# Mutating a minibinder against holo-[acyl-carrier-protein] synthase

The target was bacterial holo-[acyl-carrier-protein] synthase.

Target sequence: MIHGIGTDIVKISRIERSLQRTEGFAEKIFVSGEIEYCASKAYPAQHFAANFAMKEAFIKAFGISSAPGMRFHDFALRHYDDGRPFIELGGATKKLFDEKKLKTAHVSISHDTDYAVAFVVIEC

Starting binder sequence: GELSEEELAEALMKAVASYDLHYLLDAVDEEEDKKKYIKRMLKAAKKMAKKDPEAGKQALSMIRRAMEFFNLDDDEELEELLEEVEEAI

In silico complex, binder last:
Amino acid sequence: MIHGIGTDIVKISRIERSLQRTEGFAEKIFVSGEIEYCASKAYPAQHFAANFAMKEAFIKAFGISSAPGMRFHDFALRHYDDGRPFIELGGATKKLFDEKKLKTAHVSISHDTDYAVAFVVIEC
Amino acid sequence: GELSEEELAEALMKAVASYDLHYLLDAVDEEEDKKKYIKRMLKAAKKMAKKDPEAGKQALSMIRRAMEFFNLDDDEELEELLEEVEEAI
């Protein structure tokens, strides 16, 4: 069964600007593994934007009013060896996810030159 | 120019209605005094919560994430205002 779905589209330039202008932005929003992954890419801002889009899409799929304690830093976009993305939950977010007996949060990512998009489906 | 309380309330209402944080981020992204605008949004969320508690909960969640995005989530004054909005819900 589907608990919820969410999508988010992010201007890559907004994320790039925040990375440049806001001290500590990356460390506030992303976990260290996400930062290492994104920084290793030819166009890091594109991947940071995709990671941010995933976090917003997840929150929408979960239910915005039902997630008062969710922090961006509580969960991460990870990748299997074949490059396919998945969501790793931690902290209060994982606790709440498990308490609601949700099964899996599925994610798909796409981006072009200007935008990144994420689509999340949460099974229950 | 400077955003009015009405313009910020409208941005907040659009963000809630569409479940889209980017309406809030767009409203304040280029402003130098982001804390001032976040305070105004919190006041708008309090008024919204008195009329529609569910909309108020959604507004508060979105403002909290905007605060995190702009690295304002540990500001003492904003935390006090956030608690006032929660009490209104």

Nothing was measured experimentally; all structures and binding effects are computational predictions.

## Helices 2 and 4 and their neighboring loops

The first candidate carried D29L/N71K, and its predicted effect on binding, judged against the reference (the best design so far, initially the starting binder), was a large reduction. Binder D29 had formed salt bridges with target R14 and R17, which leucine cannot make, while binder N71 only grazed the target. The candidate had no reliable pose, so its new contacts were unknown.

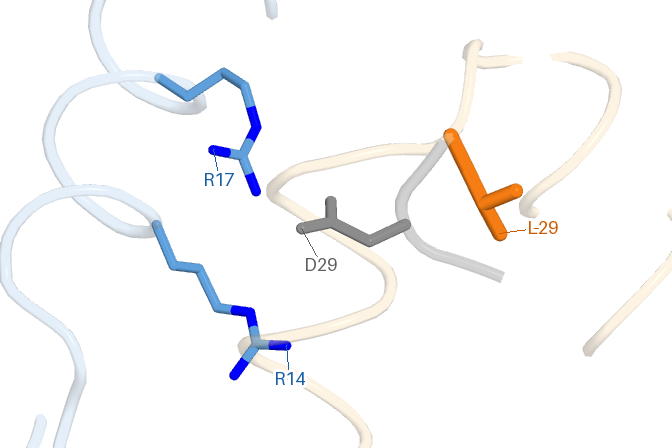
D29L laid onto the earlier pose near target R14 and R17, with the old side chain gray, the new one orange and target residues blue. In every panel, a dashed line is a polar contact in that particular model; some don't hold up in repeat predictions, and the text doesn't count them.

Against the reference, E54R/F69I conferred diminished predicted binding. Binder F69 had rested against target R14, I15, F25 and F52; the smaller isoleucine kept the two phenylalanines and reached F72, but lost the others. Binder R54 found no stable partner, and salt bridges from binder D29 and E30 disappeared.

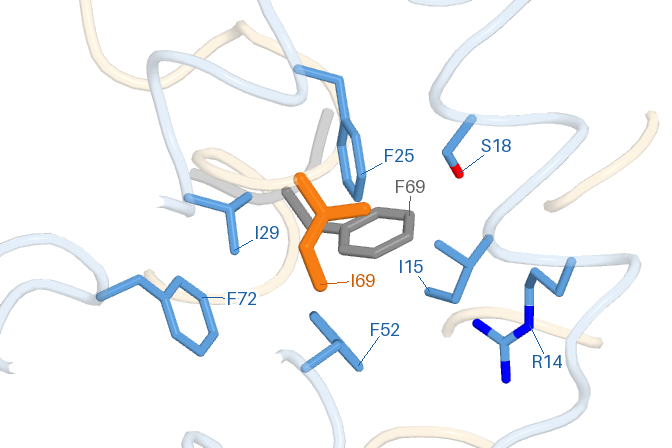
F69I among target R14, I15, F25, F52 and F72.

The D20W/D26K/E54D/K57N variant was predicted to bind far worse. It could not be placed with confidence. D26K put a positive charge where the binder had paired with target R14, a plausible cost, although the other mutations may have contributed.

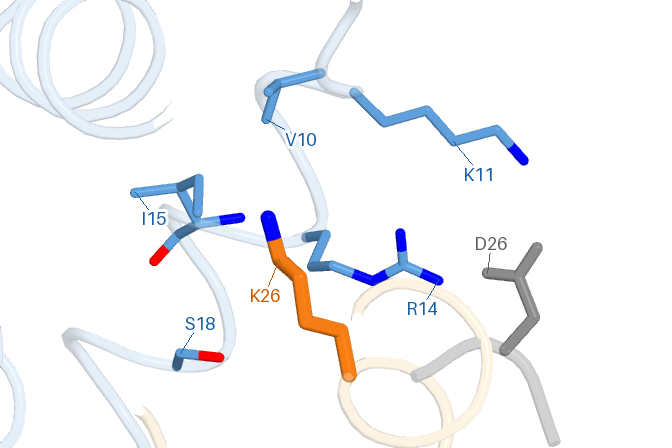
D26K laid onto the earlier pose near target K11 and R14.

The computed effect of D20F/L21V/D29S/R64K was a large reduction in binding, with no dependable pose. Binder D20 had sat near the like-charged target D8, but any relief from removing that charge was insufficient. The candidate also gave up the D29 carboxylate and shortened binder L21, which had leaned on target E56.

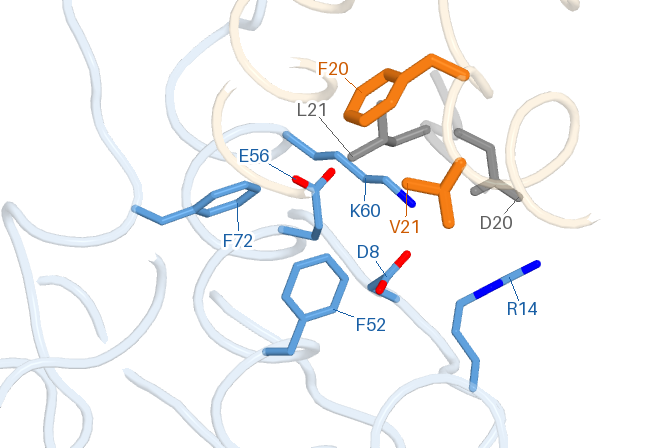
L21V and D20F laid onto the earlier pose near target D8, E56 and K60.

Judged against the reference, L21V/E54L/F69L sharply diminished predicted binding. No trustworthy pose emerged. Leucine, like isoleucine, lacks the flat ring of binder F69, suggesting that hydrophobicity alone might not satisfy the patch around target F25 and F52.

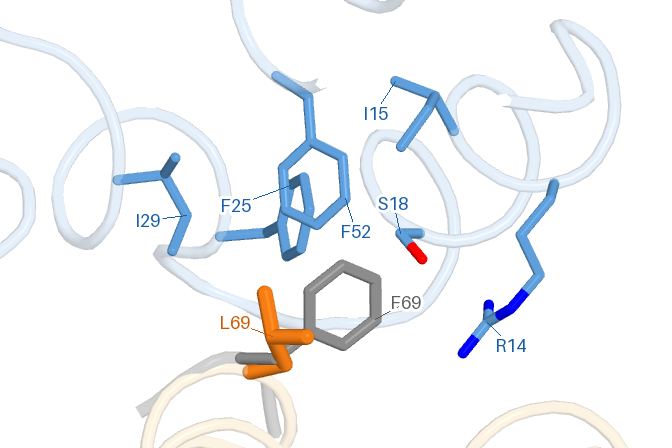
F69L near target I15, F25 and F52.

With L21Y/R65Y, the binder was expected to bind worse. Binder R65 had formed a salt bridge with target E56 while lying along I59 and F72. Its tyrosine replacement contacted target I29 and F72 and hydrogen-bonded to the K28 backbone, while binder Y21 took over I59. However, binder H22 lost hydrogen bonds to target D8 and I9, so the new rings may have disturbed the surrounding fit.

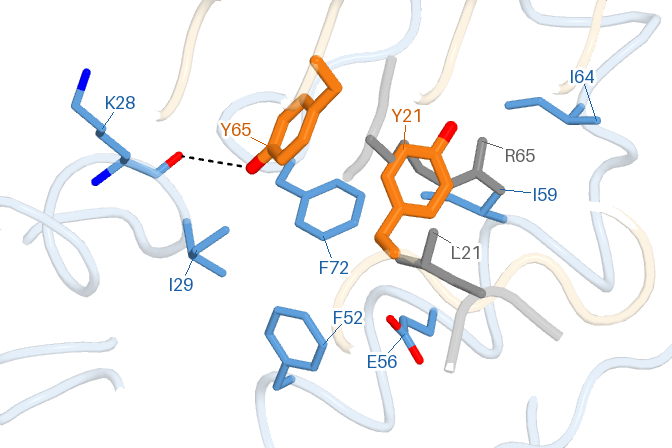
R65Y and L21Y near target K28, E56, I59 and F72.

The modelled effect of D20Y/L21M on binding was a large reduction. A ring at binder position 20 and a longer chain at 21 may have crowded the surface near target D8 and E56, but without a credible pose this remained a guess.

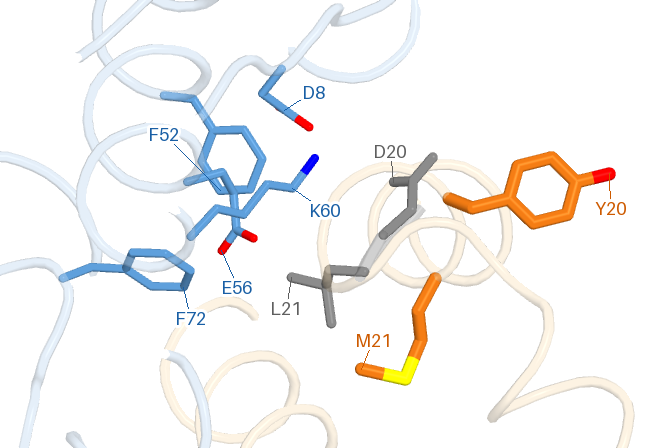
L21M and D20Y laid onto the earlier pose near target D8 and E56.

Relative to the reference, Q58I/F69Y conferred improved predicted binding. Binder Y69 kept an aromatic ring against target F25 and F52, and its hydroxyl added a hydrogen bond to S18. Binder I58 retained contact with target S65 and gained I64, a natural nonpolar partner. Either mutation could have helped, and both were carried forward in the new reference.

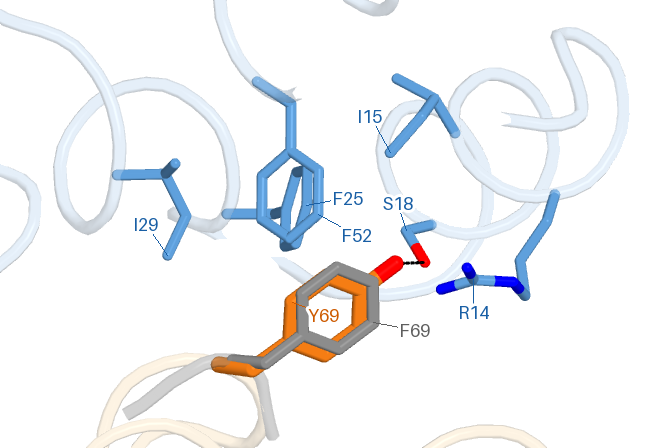
F69Y near target S18, F25 and F52.

The D26F/E68K variant was predicted to bind far worse, and its pose was uncertain. Phenylalanine could not replace the salt bridge from binder D26 to target R14. Binder E68 had touched target R71 and hydrogen-bonded to the F72 backbone, and lysine may have been repelled by that arginine.

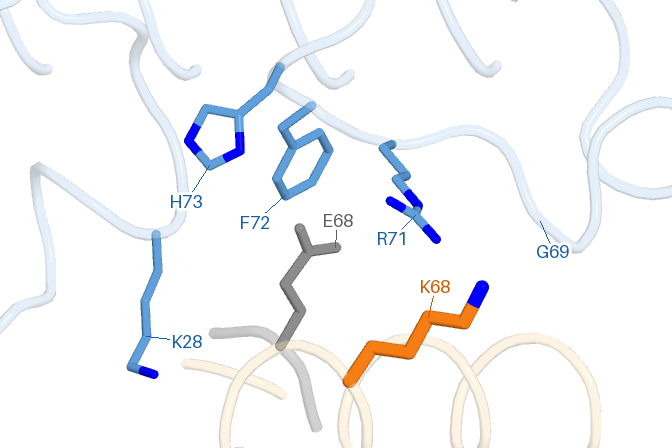
E68K near target K28, R71 and F72.

## The contacts around the target's 67–70 loop

The predicted effect of L21A/E30D/R64Q on binding was an improvement. Binder R64 had sat close to the like-charged target R71; neutral glutamine instead rested on target P68 and hydrogen-bonded to the G69 backbone. Binder L60 also gained contact with that proline. Binder A21 and D30 hardly met the target, and binder R65 lost its salt bridge to target E56. Position 64 offered the clearest explanation, though it was not tested alone. This candidate became the reference.

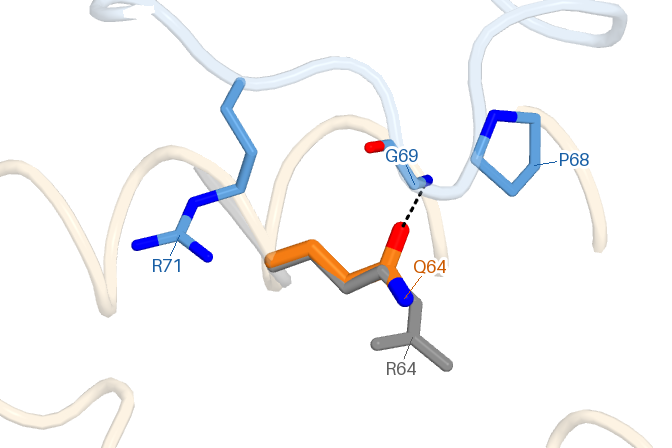
R64Q near target P68, G69 and R71.

Against that reference, L25I/Q64S greatly diminished computed binding. Binder S64 held neither of glutamine's contacts with target P68 and G69, probably because it was too short. Binder I25 still touched target R14 but lost F52, so both substitutions thinned the interface.

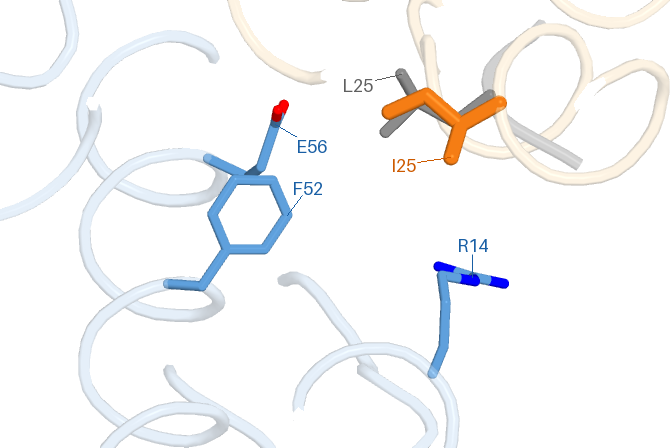
L25I near target R14, F52 and E56.

## The target's aromatic patch and its polar rim

The D29S/E54R/E68D/Y69W variant was expected to bind far worse. It yielded no convincing pose. All four original binder residues had made polar contacts: D29 with target R17, E54 with S65, E68 with R71 and Y69 with S18. Tryptophan may also have been too bulky beside target F25 and F52.

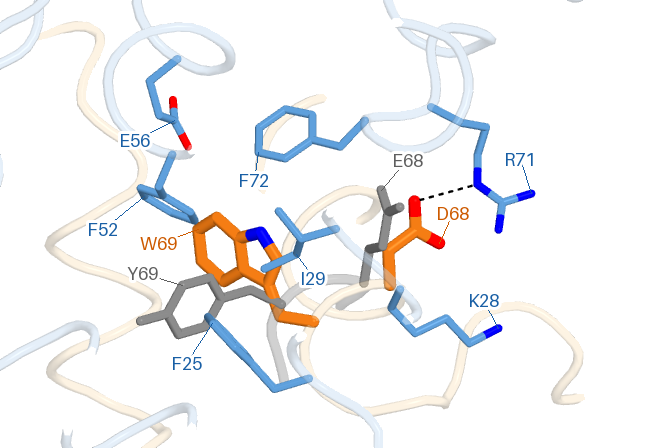
Y69W and E68D near target F25, K28, F52 and R71.

The modelled effect of L25Y/K34R/E68P/E79Q was an improvement in binding. Binder Y25 gave up leucine's contact with target R14 but kept F52 and hydrogen-bonded to E56, suiting a site that is both aromatic and acidic. Binder R34 gained a hydrogen bond to target T22, while Q79 had no lasting contact. Binder P68 touched only target K28, sacrificing glutamate's bonds to R71 and F72, but binder D74 gained a salt bridge to K28. The contacts did not show whether proline itself helped. All four mutations entered the reference.

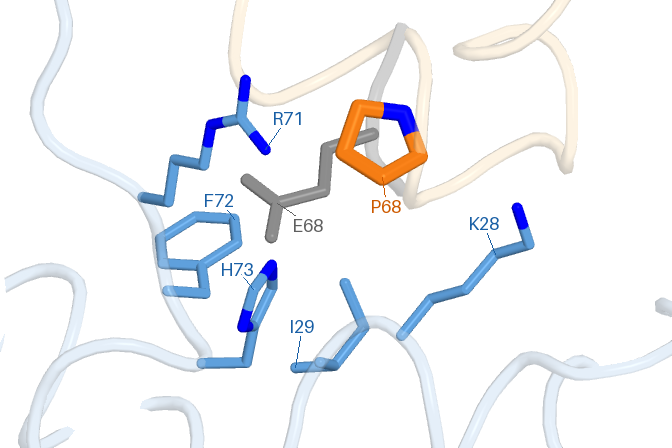
E68P near target K28, R71 and F72.

Judged against the reference, Y25H/D26E/R34L/N71K conferred much weaker predicted binding. No pose was reliable. Each mutation altered a polar link: binder Y25 to target E56, D26 to R14, R34 to T22, and N71 to K28 and the E23 backbone. Their separate costs could not be resolved.

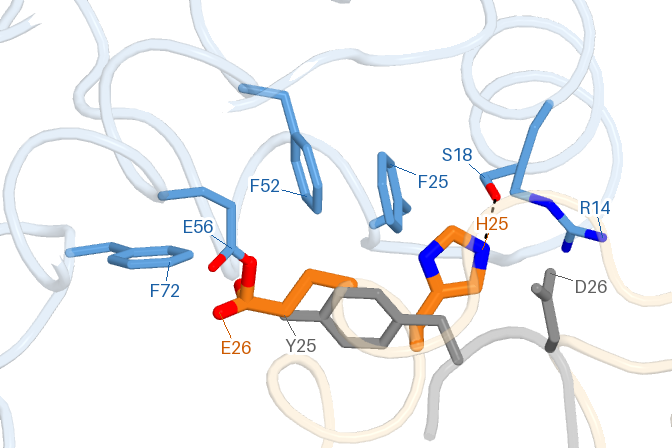
Y25H and D26E near target R14, F52 and E56.

## The face of helix 4 and the loop after it

The Y19W/D29R/K57E/R65Y variant was predicted to bind far worse, without a well-defined pose. In the reference, binder R65 lay against target I59, M70 and F72 and hydrogen-bonded to the A67 and M70 backbones, a combination tyrosine would struggle to copy. D29R also placed positive charge near target R14 and R17.

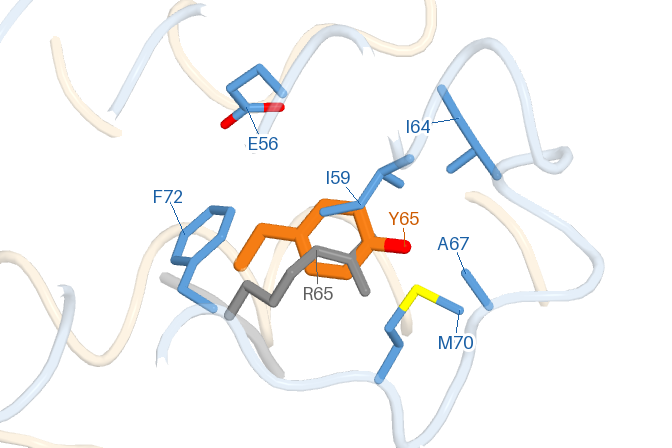
R65Y laid onto the earlier pose near target I59, A67, M70 and F72.

The computed effect of Q64M/D73L on binding was a large reduction. Binder M64 touched target G69 but lost the backbone hydrogen bond and the contact with P68. Binder L73 lost aspartate's salt bridge to target K28 and merely brushed R71. Both sites appeared to need polar groups that these side chains lacked.

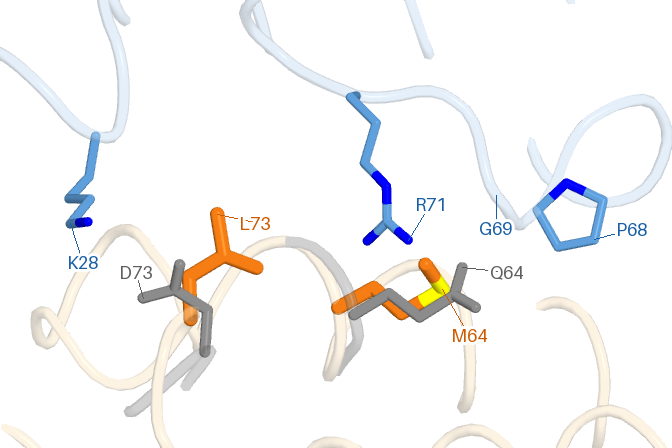
Q64M and D73L near target K28, P68, G69 and R71.

## What the target wants from a binder

The best design carried L21A/L25Y/E30D/K34R/Q58I/R64Q/E68P/F69Y/E79Q and was predicted to bind far better than the starting binder, with a confidently modelled interface.

Final binder sequence: GELSEEELAEALMKAVASYDAHYLYDAVDDEEDRKKYIKRMLKAAKKMAKKDPEAGKIALSMIQRAMPYFNLDDDEELQELLEEVEEAI

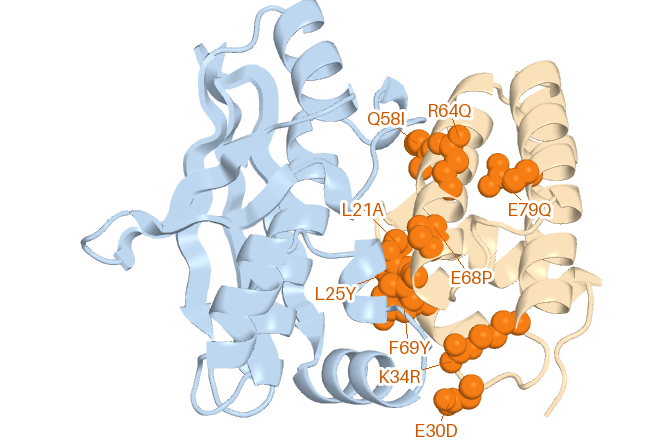
The final complex, with the target pale blue, the binder pale orange and side chains that differ from the start as orange spheres.

Because mutations always came in groups, individual preferences are inferences. The predictions favor tyrosines at binder positions 25 and 69, the first meeting target F52 and E56, the second F25, I29 and F52. Along helix 4, they favor nonpolar I58 against target I64, a long neutral hydrogen-bonding side chain such as Q64 at the target loop, and R65 for both packing and backbone bonds.

Around this core, they favor complementary polar binder residues: H22 at target D8 and R14, D26 at R14, R34 at T22, and N71, D73 and D74 around K28. Small alanine was tolerated at binder position 21.

The predictions disfavor aliphatic residues or tryptophan at binder position 69, tyrosine at 65, serine or methionine at 64, aromatics at 20, and new positive charges facing target R14, R17, K28 or R71. Every candidate that replaced binder D26 or D29 was predicted to bind far worse, so both are best kept, although D29 made little contact in the final model.